Biochemist: The target is a Death-on-curing family protein from Thermaerobacter.

Target sequence: MNLTPAQILYLHELALEFGGGTPGILDPGRIEAAIARALQTAAGQPAYPSPFQRAAACAHSLARSHPFADANKRTAFLVLGLWLAAEGYLLDPPPHEAVQAMERVATGRWNEHELAHWAERWARRRPS

Starting nanobody: QVQLVESGGGLVQAGGSLRLSCAVSGRTSNIILSGWFRQAPGKEREFVATIIRDEGITLYADSVKGRFTISRDTAKNMVFLQMNSLKIEDTALYYCAVTGATESPDDDFIALRGYWGQGTQVTVSS

Predicted starting complex, target first:
């Protein structure tokens, strides 16, 4: 499964719809870089072998690199959700957990592996 | 609350077609992702297809590209999966799923809620 920049741009428009903010793309290359980071290899091996690690690597990159004028954190969270859905998981955390996780990412307190571990706790494959 | 009811599964010969339907009821105005997943015996649930809102932005598993089509009828609150050129390996329990968005009470955030149907069986015979 390959997430596209167009899908991320659409999720950014949704993030603005639900939470407001200034529209605009500051650096579209950072969108492509976030996707590429998630799919990169090191020494012939996937840098992020699990679906949680790949989704988190992309979302972490978006939240940290700020490709958009506003709603970078909200867009990153929606991207995390879409990526995991494409891998067969529905992300369903309590709202306060999601807020805290994305704040830790945005402020540099969590790396992509910490976000991946958190996402694995809150992703579901079955009806609850 | 959102509820989902799948229908349209059944027995079909390889090369045949089926159309799955998913009736979505409850608070549906904030559904941002609608999708189909499947689980074959002894395997983990896997992604089949998703559609984002009404815009027709779709994503398909590589194993079904060109054969399956997801669509949505928002006026009827329905999600569909048209399955053509069915193969024996498409045999599985097929689940409809949606992700709804709500505004968080906390500023600058969107809450997500995931909902699953109970599944409809598709069996492809040779």
């Amino acid at each position: 499964m390959n997430l596209t920049p167009a899908q991320i741009l659409y999720l950014h428009e949704l993030a603005l719809e639900f939470g407001g903010g200034t529209p605009g793309i500051l650096d579209p290359g950072r969108i492509e870089a976030a996707i590429a980071r998630a799919l990169q290899t090191a020494a012939g091996q996937p840098a992020y072998p699990s679906p949680f690690q790949r989704a988190a690597a992309c979302a972490h990159s978006l939240a940290r690199s700020h490709p958009f004028a506003d709603a970078n954190k909200r867009t990153a969270f929606l991207v995390l959700g879409l990526w995991l859905a494409a891998e067969g998981y529905l992300l369903d955390p309590p709202p306060h957990e999601a807020v805290q996780a994305m704040e830790r990412v945005a402020t540099g307190r969590w790396n992509e592996h910490e976000l991946a571990h958190w996402a694995e706790r809150w992703a579901r494959r079955r009806p609850s | 609350q959102v509820q989902l009811v799948e229908s349209g599964g059944g027995l079909v010969q390889a090369g045949g077609s089926l159309r799955l339907s998913c009736a979505v009821s409850g608070r549906t105005s904030n559904i941002i992702l609608s999708g189909w997943f499947r689980q074959a015996p002894g395997k983990e649930r896997e992604f089949v297809a998703t559609i984002i809102r009404d815009e027709g932005i779709t994503l398909y598993a590589d194993s079904v590209k060109g054969r399956f089509t997801i669509s949505r009828d928002t006026a009827k609150n329905m999600v569909f999966l048209q399955m053509n050129s069915l193969k024996i390996e498409d045999t599985a329990l097929y689940y409809c799923a949606v992700t709804g968005a709500t505004e968080s009470p906390d500023d600058d955030f969107i809450a997500l809620r995931g909902y699953w149907g109970q599944g409809t069986q598709v069996t492809v015979s040779s």

Structural biologist: All structures and binding effects here are computed predictions, so experiments might show something different.

Biochemist: Numbering sequentially along each chain, what do the nanobody edits V98->I, F109->E and G114->T do together in CDR3?

Structural biologist: Predicted binding is far weaker. In the starting design, binder F109 lies against a hydrophobic patch of target F77, A98, V99 and M102, while binder V98 and G114 only graze the target. Putting a charge there is a plausible cause, but the variant cannot be placed reliably, and no single edit can be blamed. The starting design remains the parent sequence.

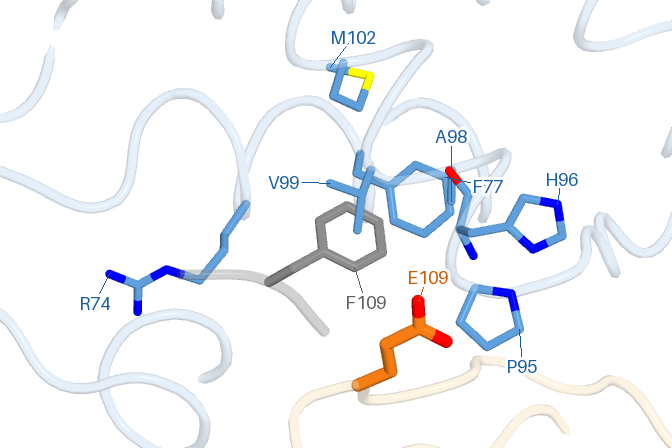
F109->E overlaid on the earlier pose, with the old side chain gray, the new one orange, and target residues including F77, A98, V99 and M102 blue. Only one of the repeated predictions is pictured each time, with dashes for its possible hydrogen bonds; the text goes by what most predictions agree on, which may be fewer bonds.

Biochemist: What about F109->M alone?

Structural biologist: That scores above the parent sequence and is carried forward. Methionine keeps the ring's partners and also reaches target K73, while binder P105 and D106 settle against target V99. A flexible hydrophobic chain may fit this patch more easily than a rigid ring.

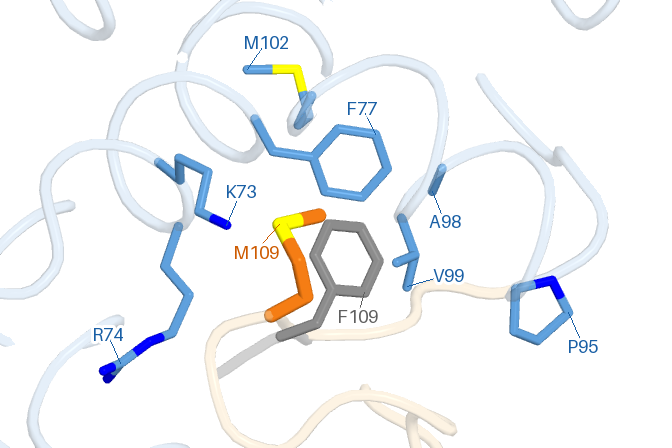
F109->M with target K73, F77, A98, V99 and M102.

Biochemist: And M109->E?

Structural biologist: It is predicted to be very damaging, so methionine stays. Glutamate forms a salt bridge with target K73 but gives up F77, A98 and M102. The charge pair apparently cannot repay the lost hydrophobic contact.

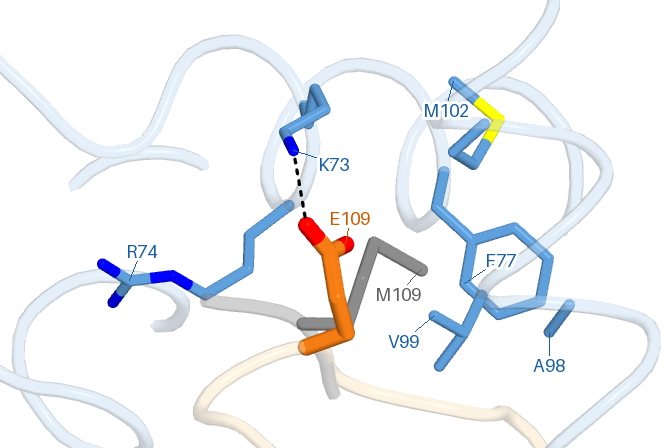
M109->E with target K73, F77, V99 and M102.

Biochemist: How does I57->F fare in CDR2?

Structural biologist: It is predicted to be tolerated, with no gain, and is not kept. Either side chain rests against target Q7 and Y10, so the larger ring seems to add little.

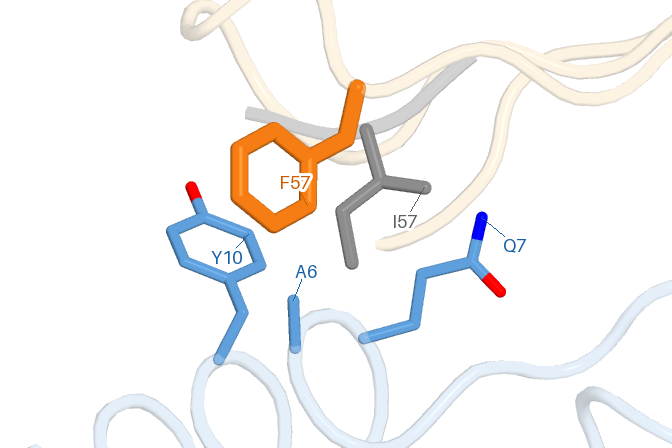
I57->F beside target A6, Q7 and Y10.

Biochemist: What happens with P105->D in CDR3?

Structural biologist: Predicted binding is about the same, and proline stays. Proline touches target P95 and V99, whereas aspartate finds no lasting partner, and binder D108 loses its salt bridge and hydrogen bond to target R74. These contacts may be dispensable, or offset by binder I110 reaching target F77.

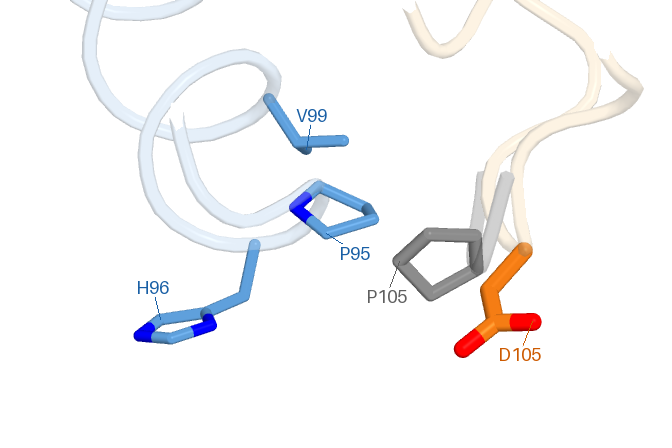
P105->D near target P95, H96 and V99.

Biochemist: Suppose CDR3 takes T99->Y, M109->L and Y115->F at once.

Structural biologist: The variant scores far below the parent sequence and is dropped. Where threonine only brushed target L90, binder Y99 meets G81, L90 and L91 and hydrogen-bonds to the L91 backbone. Binder L109 keeps methionine's partners, and F115 remains marginal. Binder G114 does lose its backbone hydrogen bond to target D92, but the contacts do not clearly explain so large a fall or single out an edit.

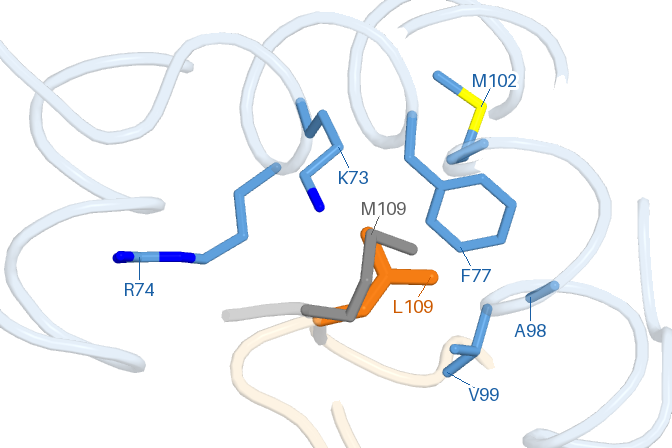
M109->L with target K73, F77, A98, V99 and M102.

Biochemist: What does I110->D do in the same loop?

Structural biologist: It is predicted to be very harmful, so isoleucine stays. That side chain nestles among target F18, R74 and L78, and with aspartate no dependable complex emerges. Despite the nearby arginine, the site probably needs a nonpolar group, since stripping water from a carboxylate is costly.

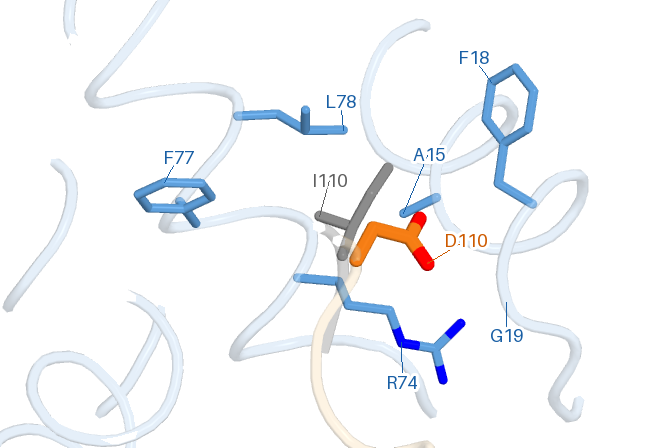
I110->D with target F18, R74 and L78.

Biochemist: And L112->F, a little further along?

Structural biologist: Predicted binding is stronger, and the edit joins the parent sequence. Phenylalanine retains leucine's contacts with target F77 and L78 and extends to L91, suggesting that it fills spare hydrophobic space.

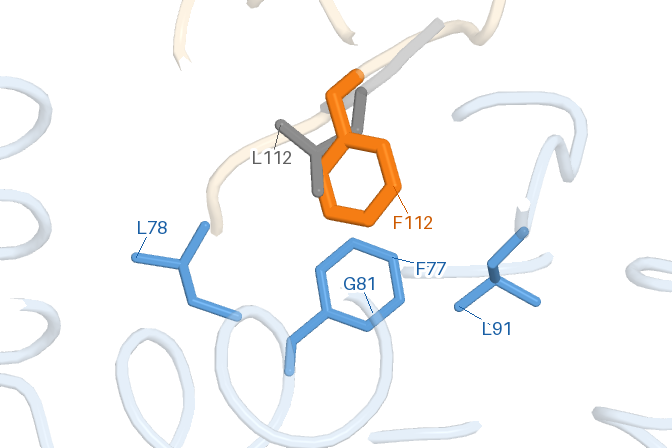
L112->F among target F77, L78, G81 and L91.

Biochemist: How about A101->I, also in CDR3?

Structural biologist: It scores below the parent sequence, which keeps alanine. Both side chains touch target F18, but in the variant binder I110 loses its own contact with that ring. The branched newcomer may crowd out a useful neighbour.

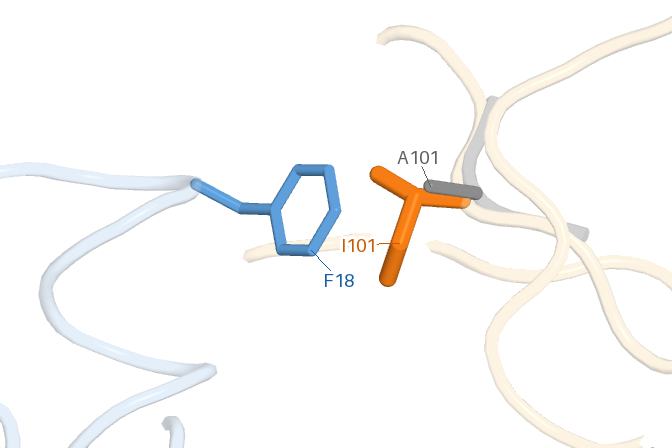
A101->I beside target F18.

Biochemist: What comes of G114->A, near the end of CDR3?

Structural biologist: This edit is predicted to be advantageous and is kept. The backbone hydrogen bond to target D92 survives, and alanine now fits against L90 and D92. Framework F37 of the binder also reaches target L90. The methyl group probably fills a small gap and may steady the loop.

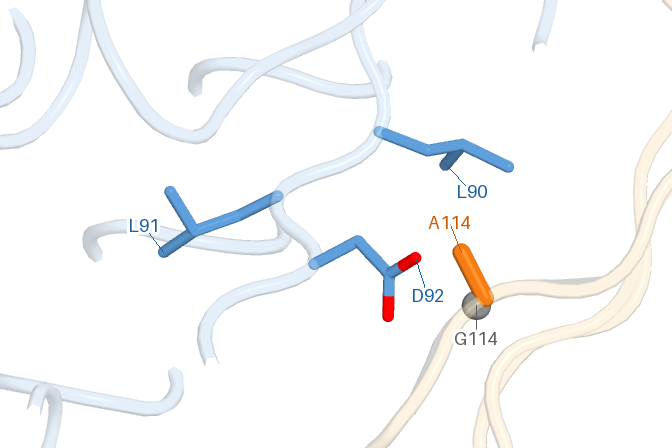
G114->A with target L90, L91 and D92.

Biochemist: What about I32->L and L33->Y in CDR1, together with I52->V in CDR2?

Structural biologist: The combination is predicted to be helpful, and all three are carried forward. Binder L32 keeps target F18 and adds L14. Position 33 makes only glancing contact beforehand, but as tyrosine it lies along target G81 and L82 and hydrogen-bonds to the L78 backbone. Binder V52 retains target Y10 and L82. Closer contact with these helices may outweigh the loss of the salt bridge from binder R113 to target D92, though the credit cannot be divided among the edits.

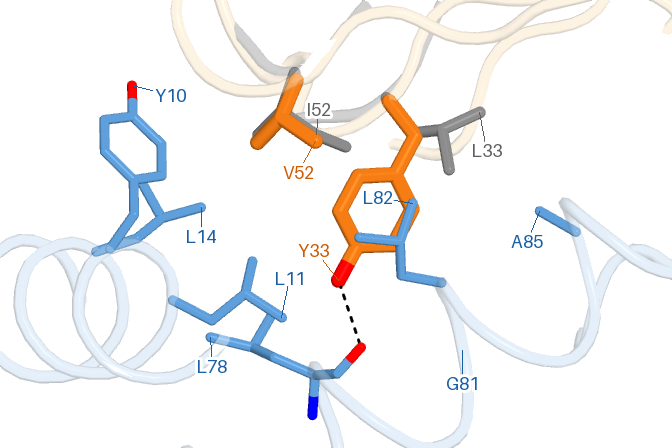
I52->V and L33->Y with target Y10, L78, G81 and L82.

Biochemist: How does R53->W do in CDR2?

Structural biologist: Predicted binding is much weaker, so arginine stays. It runs along target L14 and F18 and forms a salt bridge with E17, whereas tryptophan holds no consistent contact. Binder D54 also ends up near target E17, so an attraction seems to give way to a repulsion.

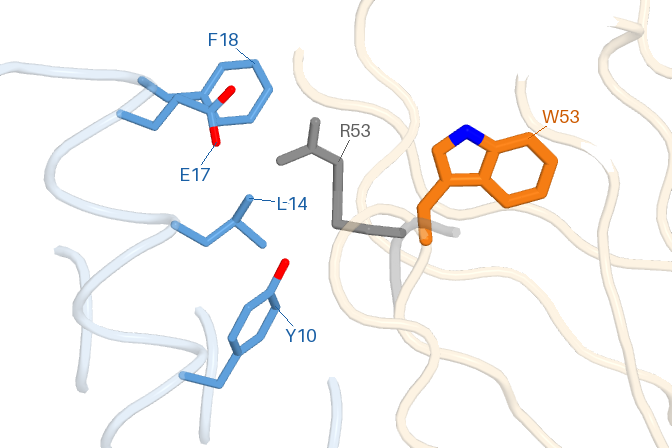
R53->W with target Y10, L14, E17 and F18.

Biochemist: Back in CDR3, what about A114->R?

Structural biologist: It scores far below the parent sequence and is discarded. Arginine still touches target L90, but it forms no salt bridge with D92 and loses alanine's contact and backbone hydrogen bond there. A long side chain probably keeps the backbone from approaching closely.

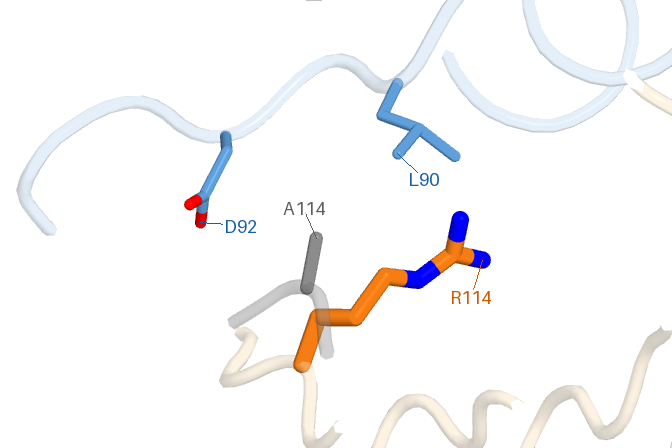
A114->R beside target L90 and D92.

Biochemist: And G56->A in CDR2?

Structural biologist: It is predicted to be harmless but brings no benefit, so glycine stays. Alanine turns a faint contact with target Y10 into a fuller one, while binder L59 loses target L3. These small changes may cancel.

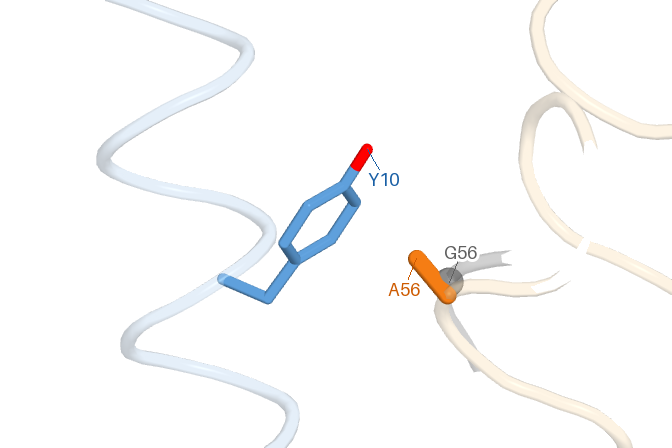
G56->A beside target Y10.

Biochemist: What is the effect of Y115->M in CDR3?

Structural biologist: The variant scores about level with the parent sequence and is not adopted. Tyrosine only skims target L90 and methionine has no regular partner, which suggests that this position contributes little.

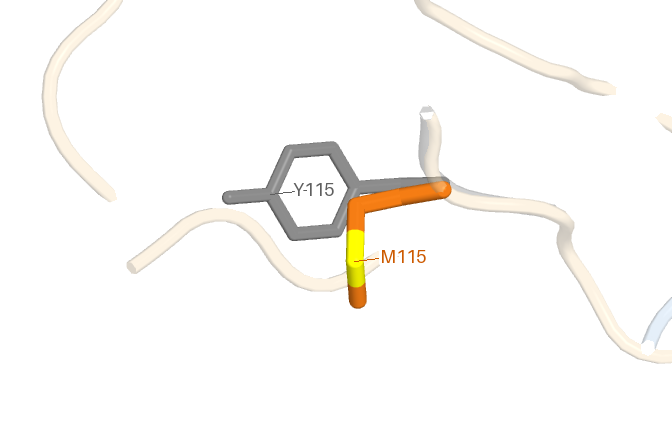
Y115->M, with no target residue close enough to be drawn.

Biochemist: What do L32->D, V52->Y and P105->L do, one in each CDR?

Structural biologist: Together they are predicted to be severely damaging, and none is kept. In the parent sequence, binder L32 touches target L14 and F18, binder V52 touches Y10 and L82, and binder P105 touches P95 and V99. The variant has no trustworthy binding geometry. A charge facing hydrophobic residues at 32 or crowding at 52 could be responsible, but the edits cannot be separated.

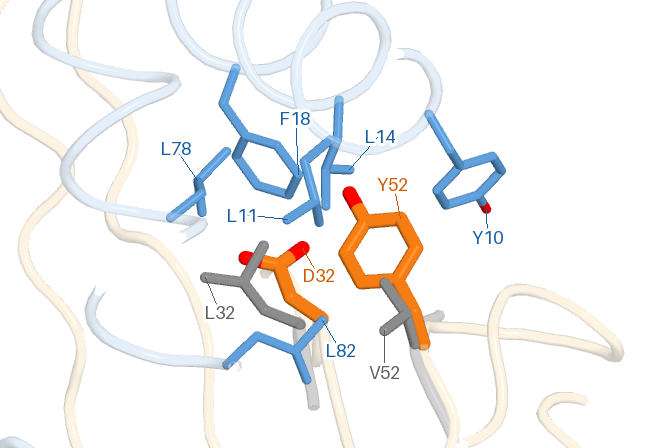
V52->Y and L32->D overlaid on the earlier pose, with target Y10, L14, F18 and L82.

Biochemist: Which design is best overall?

Structural biologist: The one carrying I32->L, L33->Y, I52->V, F109->M, L112->F and G114->A. Its predicted binding is far stronger than the starting design's, and its interface is modelled with confidence.

Final nanobody: QVQLVESGGGLVQAGGSLRLSCAVSGRTSNILYSGWFRQAPGKEREFVATIVRDEGITLYADSVKGRFTISRDTAKNMVFLQMNSLKIEDTALYYCAVTGATESPDDDMIAFRAYWGQGTQVTVSS

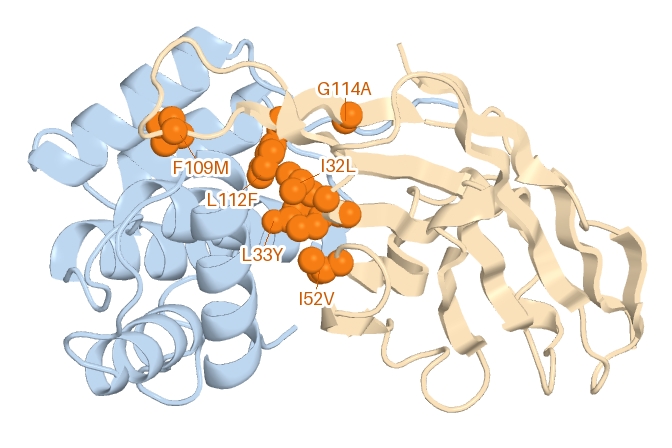
The whole final complex, with the target pale blue, the binder pale orange, and side chains that differ from the start as orange spheres.

Biochemist: So what does this target want from a binder?

Structural biologist: The predictions favor well-fitted hydrophobic side chains against its helices. In CDR3, that means flexible methionine at 109 against target F77, V99 and M102, isoleucine at 110 against F18 and L78, and an aromatic ring at 112 reaching L91. Alanine suits binder positions 101 and 114, the latter preserving a backbone hydrogen bond to target D92.

In the other loops, binder L32, Y33 and V52 are favored as a set, and R53 supplies a positive charge opposite target E17. The framework also takes part, with binder F37 and W116 against target L90 and binder E44 paired with target R125, although no variant tests those positions.

The predictions argue against acidic residues at binder 109 or 110, bulky ones at 101 or 114, and trading the arginine at 53 for tryptophan. Positions 56, 57, 105 and 115 accept the single edits tried without benefit. A new salt bridge or extra contact is no assurance of stronger predicted binding when it costs the fit already there.